# Editing a nanobody against a DUF2442 protein

The target is a DUF2442 domain-containing protein from Alphaproteobacteria, and the sequence used here may be one domain of it.

Target sequence: MSTLEIDVGDIRPVAVEFTADELVVTLADGRRIATPLDWYPSLLHASAAARTNFELMPMGIHWPELDEDLGIAGMLRGRSATRASQA

The binder is a nanobody (VHH) of 121 residues.

Starting sequence: QVQLVETGGGLVQPGGSLRLSCTASGFTFSSYYMHWVRQAPGKGLEWLSSISKKLGRASYADSVKGRFTISRDNAKNTLYLQMNSLQPDDTAVYFCARSKFGDDIDDFDYWGQGTQVTVSS

Folding the sequences together gives this model.
Amino acid sequence: MSTLEIDVGDIRPVAVEFTADELVVTLADGRRIATPLDWYPSLLHASAAARTNFELMPMGIHWPELDEDLGIAGMLRGRSATRASQA
Amino acid sequence: QVQLVETGGGLVQPGGSLRLSCTASGFTFSSYYMHWVRQAPGKGLEWLSSISKKLGRASYADSVKGRFTISRDNAKNTLYLQMNSLQPDDTAVYFCARSKFGDDIDDFDYWGQGTQVTVSS
């Protein structure tokens, strides 16, 4: 079993919140990332119950009802020009 | 060792169809997003399609939406791309790739060697 990278503890998600139009993630080092919810159509169109049914992982967040996984490193980089997700 | 092997490329006439396969080994296939990306001669990488891990939620680039269909068979560790209505502009090397999170191409950590698709009359 391989171990995670040494900076996993710095950017590990510890909380997830939703506003009307944003996803807000709090990291173990105290930073908060707010990103537009419409970047993630599966989350945007999901019920409140499905949105709050998430699992925090060392490097990301998993929503089992939506089959959606969001990486913290990707959130910190911002939206890529080659971004695939379009509803 | 992680391996991704694409097959099914070839020469096809405009308007024709091809089905690409990507066989995965060396990792738990159902724990990863899978993607198709192509590179036309002299061009950069173009993301085409992604599929989620277990429920098969698919997304497509506008350039291929309606013509290409991504699917996966987690029991067979295989990813597919059905390509219909192929045109000369679809000529490229087609790669499969995996990622643990999202569909940002910067997160794709393993790529196949690619398979050539050539569309010409």
């Amino acid at each position: 079993m391989s171990t995670l990278e040494i900076d996993v503890g710095d950017i590990r998600p510890v909380a997830v919140e939703f506003t009307a139009d944003e996803l807000v993630v709090t990291l173990a080092d105290g930073r908060r990332i707010a990103t537009p919810l419409d970047w993630y159509p599966s989350l945007l169109h999901a019920s409140a119950a499905a949105r709050t049914n998430f699992e925090l992982m060392p490097m990301g967040i998993h929503w089992p009802e939506l089959d959606e996984d969001l990486g913290i490193a990707g959130m910190l980089r911002g939206r890529s020009a080659t971004r695939a997700s379009q509803a | 060792q992680v391996q991704l092997v694409e097959t099914g490329g070839g020469l096809v006439q405009p308007g024709g169809s091809l089905r690409l396969s990507c066989t995965a080994s060396g990792f738990t296939f159902s724990s990863y997003y899978m993607h198709w990306v192509r590179q036309a001669p002299g061009k950069g990488l173009e993301w085409l399609s992604s599929i989620s891990k277990k429920l098969g939620r698919a997304s497509y680039a506008d350039s291929v939406k309606g013509r290409f269909t991504i699917s996966r068979d987690n029991a067979k560790n295989t990813l597919y791309l059905q390509m219909n209505s192929l045109q000369p502009d679809d000529t490229a090397v087609y790669f499969c790739a995996r990622s643990k999170f999202g569909d940002d191409i910067d997160d794709f950590d393993y790529w196949g060697q690619g398979t050539q698709v050539t569309v010409s009359s």

Numbering runs sequentially along each chain and follows no antibody scheme. Every structure and binding outcome described here is computed, not measured.

The site centres on an acidic strand of the target, D67, E68 and D69, which continues through L70 and G71 toward helical residues that include R77. In the starting model, binder Y33 in CDR1 and the CDR2 residues S52 to L55 and R57 gather around this strand. In CDR3, F101 lies against the strand and target M59, G102 pairs its backbone with that of target D69, and D104 and D107 form salt bridges with target R77.

Each design is made from the best one so far, called the parent, and compared with it. Target residues are labelled as such, and all others are the binder's.

## CDR3 beside target R77

The edit D106Y, in CDR3, is predicted to stabilize the complex. D106 only grazes target R77, whereas the tyrosine rests against it, and framework W47 gains contact with target A81. An aromatic ring offers a broad surface to an arginine side chain, which may account for the gain. This design becomes the parent.

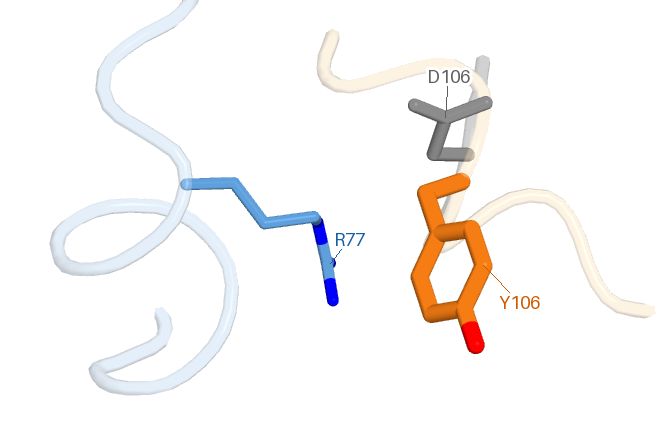
D106Y beside target R77, with the old side chain in gray, the new one in orange and the target in blue. The close-ups each come from a single predicted structure, whose polar contacts are dashed; a bond that most other predictions lack is treated as absent in the text.

## CDR2 on the acidic strand, and nearby CDR3 positions

R57L/D103E, in CDR2 and CDR3, is predicted to destabilize the complex greatly. In the parent, R57 leans on target S42, hydrogen-bonds to the backbone of target L66 and D67, and forms a salt bridge with target E68. D103 merely brushes target S80. The variant cannot be placed reliably, so its contacts are unknown. Leucine can make none of arginine's polar interactions, which makes R57L the likelier cause, though the edits are not separated. Neither is kept.

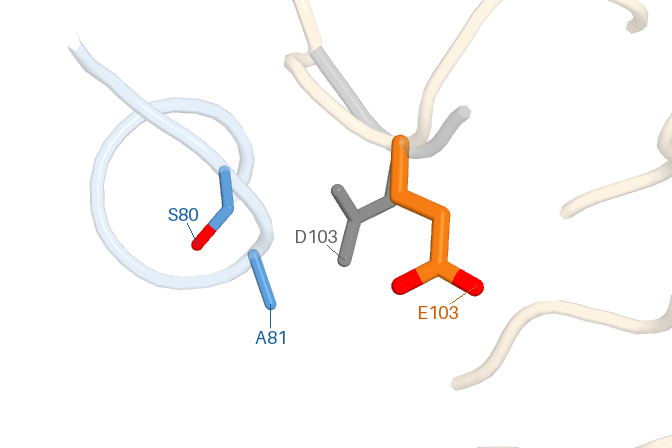
D103E near target S80 and A81, with the variant laid onto the parent's pose.

With K53E/I105F, the prediction is a less stable complex. In CDR2, E53 keeps the backbone hydrogen bond to target D67, but gives up lysine's salt bridge with target D69 and puts a negative charge near both aspartates. Position 105, in CDR3, has no lasting target contact before or after. Charge repulsion plausibly outweighs the contacts gained elsewhere, by K100 and F101 with target M57 and by D103 with the backbone of target G71. The parent stays.

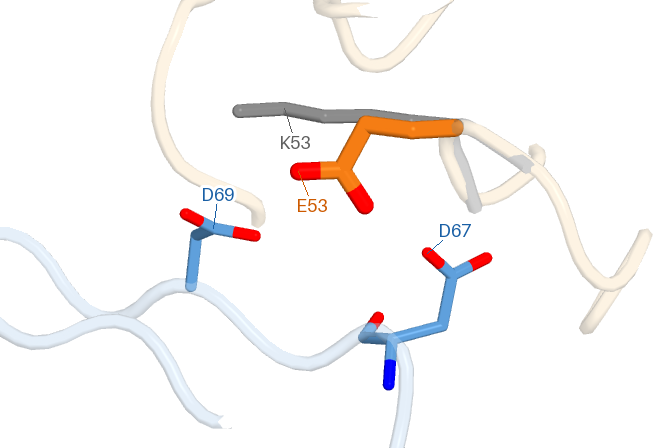
K53E next to target D67 and D69.

R57E, made alone, is predicted to destabilize the complex severely, and no dependable binding arrangement emerges. Glutamate cannot donate arginine's hydrogen bonds to the target backbone, and in the parent's geometry it would face the like charge of target E68. Here the loss belongs to position 57 alone, and the arginine is retained.

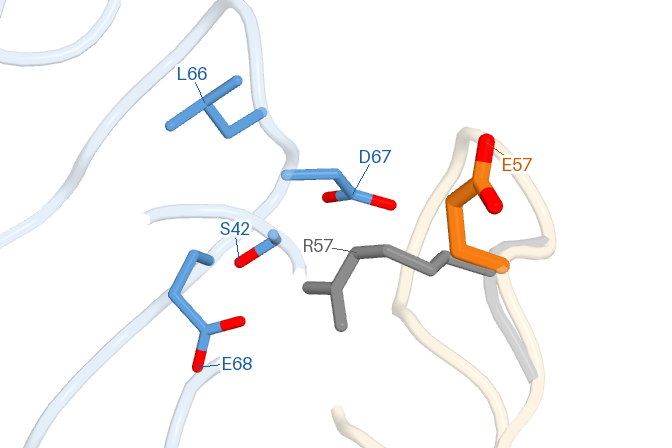
R57E laid onto the parent's pose, among target S42, L66, D67 and E68.

S59R, at the end of CDR2, leaves predicted stability about the same. The serine has no persistent partner, and the longer arginine only skims target A84 to A87. D103 also picks up a hydrogen bond to target Y40. With no acidic side chain in that terminal stretch, the added positive charge probably has little to gain. The edit is not carried forward.

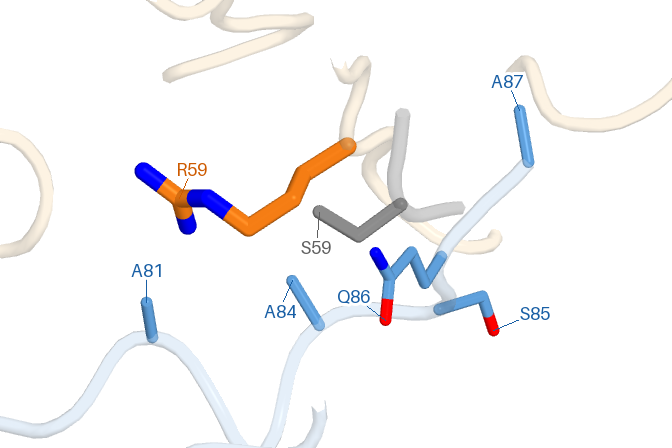
S59R near target A81 and A84 to A87.

The CDR2 pair L55I/R57Y is predicted to destabilize the complex by a wide margin. In the parent, L55 sits against target D67 and hydrogen-bonds to it through the backbone. The variant has no trustworthy placement. Tyrosine lacks the charge that pairs R57 with target E68, and the branching of isoleucine might disturb the loop, so either edit could contribute. Both are dropped.

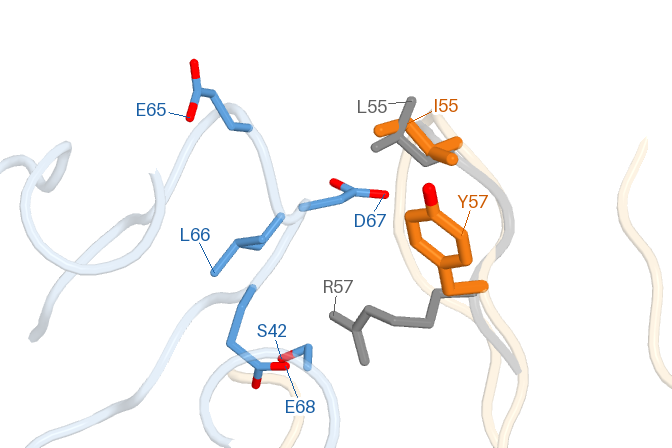
L55I/R57Y overlaid on the parent's pose, with target S42 and E65 to E68.

The CDR3 edit D103S is predicted to be roughly neutral. In place of aspartate's faint contact with target S80, S103 makes a backbone hydrogen bond to target T82. The G102 backbone bonds to target R83 and D104 meets target S80, while R57 loses its bond to the backbone of target L66. These shifts may cancel, and the parent keeps D103.

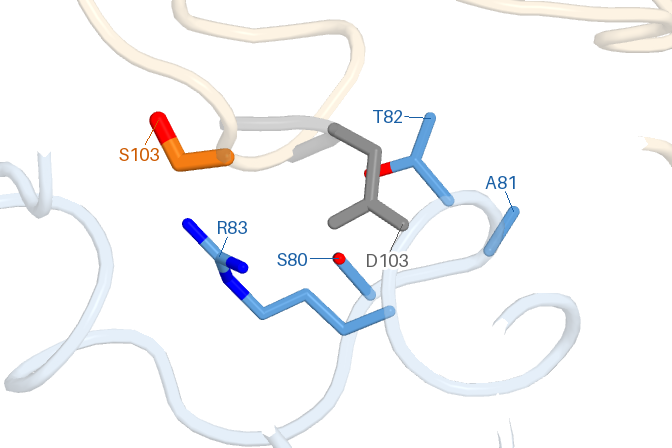
D103S alongside target S80 to R83.

K53G/K54R, in CDR2, is predicted to destabilize the complex. Both positions keep their backbone hydrogen bonds to target D67, and L55 gains contact with target L66. Glycine, however, has no side chain to lie against target D69 or pair with its charge. Losing that salt bridge is a likely cause, as in the K53E design, although a share for K54R cannot be excluded. The parent is unchanged.

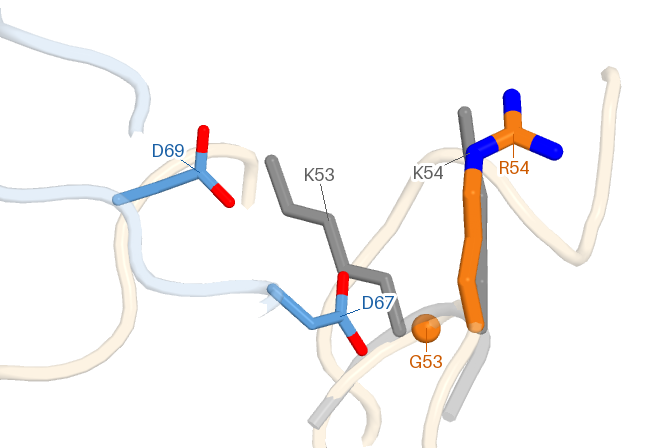
K53G/K54R with target D67 and D69.

## The flanks of CDR3

Y106W makes little difference to predicted stability. The larger ring touches target R77 only lightly, where tyrosine rests against it, and W47 loses its contact with target A81. That these losses cost so little suggests that neither contact is essential. Y106 stays in the parent.

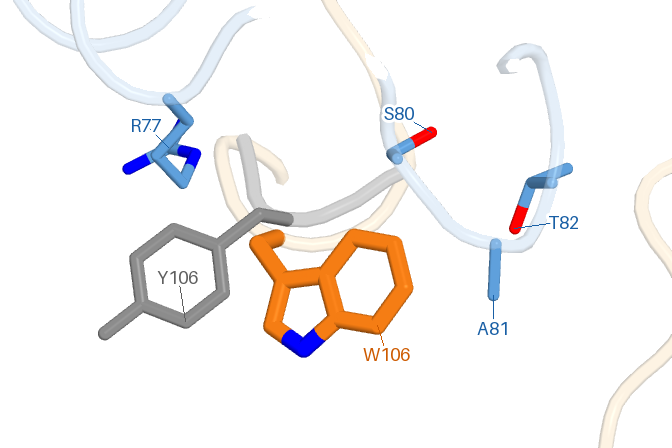
Y106W near target R77 and S80 to T82.

The design carrying K100V/Y106E is predicted to stabilize the complex. E106 replaces the ring's contact with a salt bridge to target R77, and D103 gains a hydrogen bond to the backbone of target G71. Position 100 is at the edge of contact with target D69, whether lysine or valine. The new charge pair is the most visible change, but this comparison cannot divide the credit. Both edits pass into the new parent.

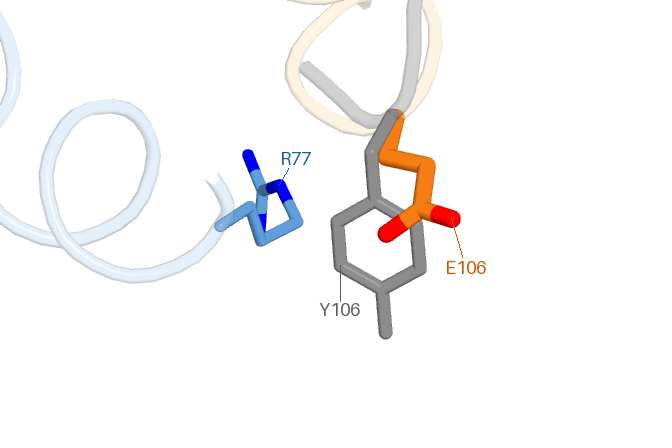
Y106E beside target R77.

F108H, at the base of CDR3, is predicted to destabilize the complex. Neither side chain holds a steady contact with the target, and D103 even gains one with target L70, so the contacts do not explain the result. Phenylalanine may support the loop from within in a way the more polar histidine cannot. F108 is retained.

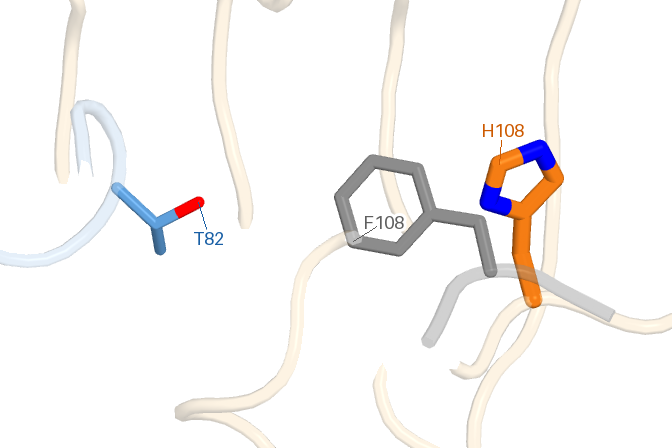
F108H shown with target T82.

## CDR1 and CDR2 around target D67 and D69

For S52M, the prediction is a strongly destabilized complex. The small serine hydrogen-bonds to target D67, which also receives backbone bonds from positions 53 to 55. Methionine removes the hydroxyl and probably crowds this tight arrangement, though the variant's placement is too uncertain to show it. The parent keeps S52.

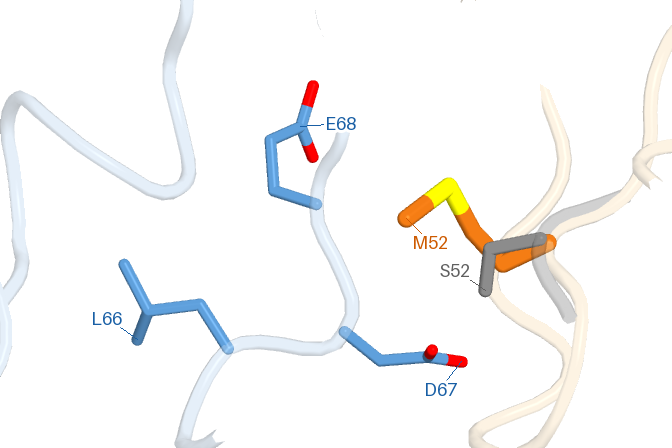
S52M with target L66, D67 and E68.

Y33S/K53H is predicted to destabilize the complex heavily, and it too yields no reliable pose. In the parent, Y33 reaches from CDR1 to hydrogen-bond with target E68 and the backbone of target D67 and D69, while lying against the last of these. Serine is probably too short to do the same, and histidine, mostly uncharged, is a poor replacement in the K53 salt bridge. The two effects cannot be separated, and neither edit is kept.

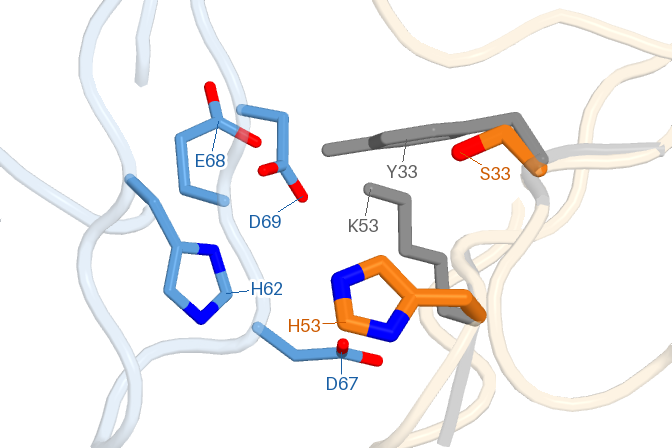
Y33S/K53H laid onto the parent's pose, with target H62 and D67 to D69.

## CDR3 along the target's helical residues

The CDR3 edit D107Y is predicted to destabilize the complex. It trades the salt bridge with target R77 for close contact with target G71, A73 and G74 and hydrogen bonds to their backbone. D104 also reaches target G74, but R57 loses its bond to the backbone of target L66, and S59 parts from target Q86. The new contacts seem not to repay these losses, and the parent stays.

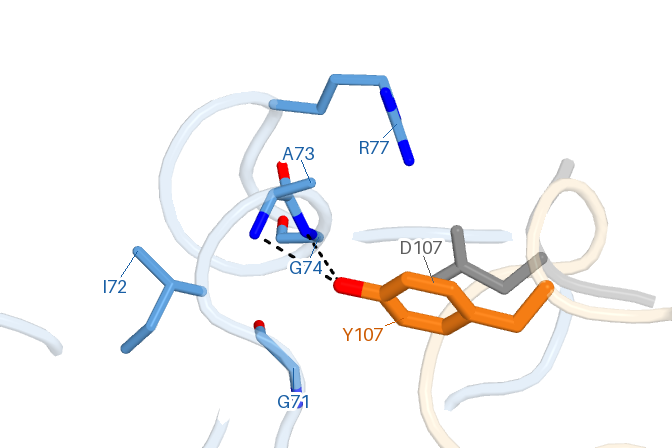
D107Y with target G71 to G74 and R77.

A design with D107W is also predicted to be less stable in complex than the parent. Tryptophan settles against target M59, G71 and A73, and S52, D103 and D104 gain contact with target D67, L70 and G74, respectively. Both aromatic replacements remove the salt bridge with target R77, which suggests that charge matters more than surface at this position. D107 is retained.

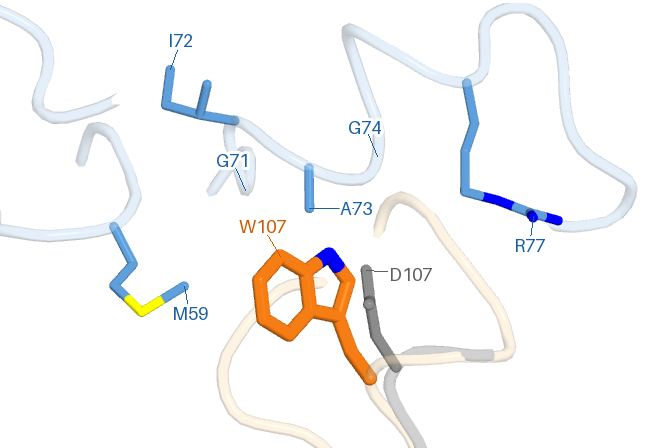
D107W with target M59, G71 to G74 and R77.

E106D, which restores the starting residue, is predicted to stabilize the complex. The shorter side chain gives up the salt bridge and only grazes target R77. Elsewhere, S52 closes on target D67, S59 meets target S85, and the G102 backbone bonds to target R83. The local contact does not explain the gain, but releasing it may let the rest of the interface settle. This design, still carrying V100, becomes the parent.

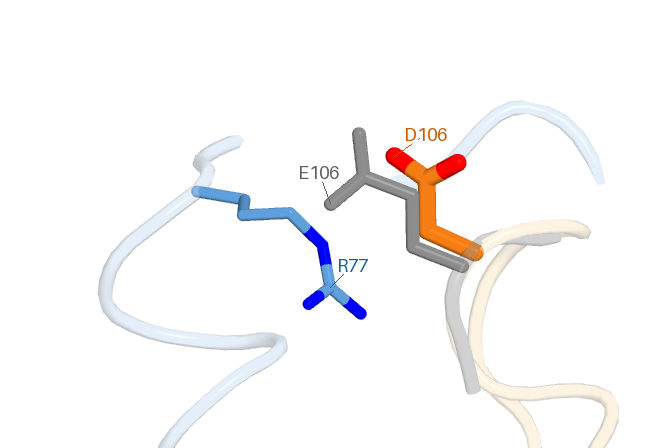
E106D beside target R77.

R57H/G102Y, in CDR2 and CDR3, is predicted to destabilize the complex sharply. H57 hardly reaches target L66 and D67, and arginine's hydrogen bonds and salt bridge are gone. Y102 keeps the backbone pairing with target D69 and adds side-chain contacts with target T82, R83 and Q86. However, S59 loses its bond to target T82, and D103 its links to target G71 and R83. Every design lacking R57 fares this badly, so that loss may be enough, and the effect of G102Y alone is unknown. Neither edit is kept.

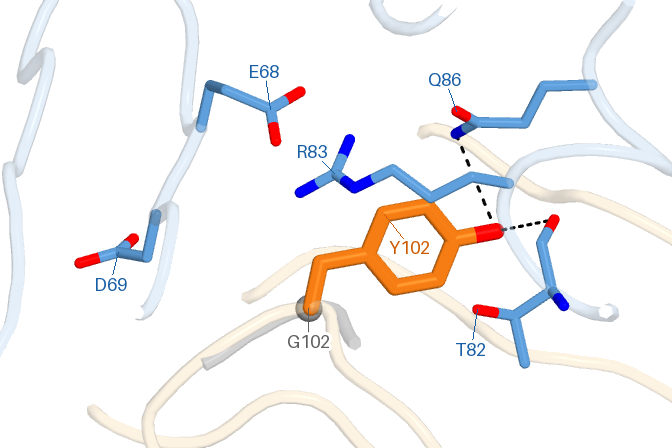
G102Y among target E68, D69, T82, R83 and Q86.

## The whole interface

The best design overall is the one produced by E106D.

Final sequence: QVQLVETGGGLVQPGGSLRLSCTASGFTFSSYYMHWVRQAPGKGLEWLSSISKKLGRASYADSVKGRFTISRDNAKNTLYLQMNSLQPDDTAVYFCARSVFGDDIDDFDYWGQGTQVTVSS

Because position 106 returns to aspartate, it differs from the start only by K100V. That edit is thus isolated, and it is predicted to stabilize the complex greatly, with moderate confidence in the modelled interface. V100 makes no substantial target contact, so its effect is probably indirect, perhaps through the shape of CDR3. Compared with the start, the binder engages more of target S80 to Q86, through W47, S59, Y60 and G102 to D104.

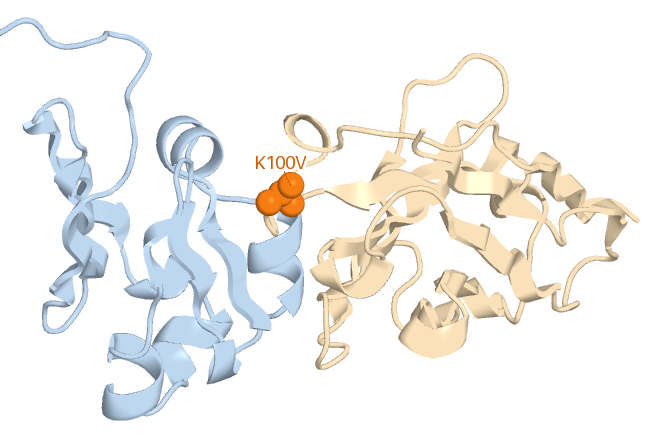
The final complex, with the target in pale blue, the binder in pale orange and the side chain changed by K100V as orange spheres.

The predictions favor a binder that meets the target's acidic strand with hydrogen-bond donors and positive charge. Arginine at 57 and a small hydroxyl side chain at 52 have the clearest support, while lysine at 53 and tyrosine at 33 are supported by their contacts and by paired edits. In CDR3, F101 and the G102 backbone lie along the same strand, though neither is tested alone. The models also prefer aspartate at 107 facing target R77, valine over lysine at 100, and phenylalanine over histidine at 108.

Positions 59 and 103 tolerate the single edits tried, and position 106 needs no salt bridge. The changes to avoid, by these predictions, are acidic side chains facing target D67 to D69, bulk at 52, replacing R57, and exchanging the charge at 107 for aromatic surface.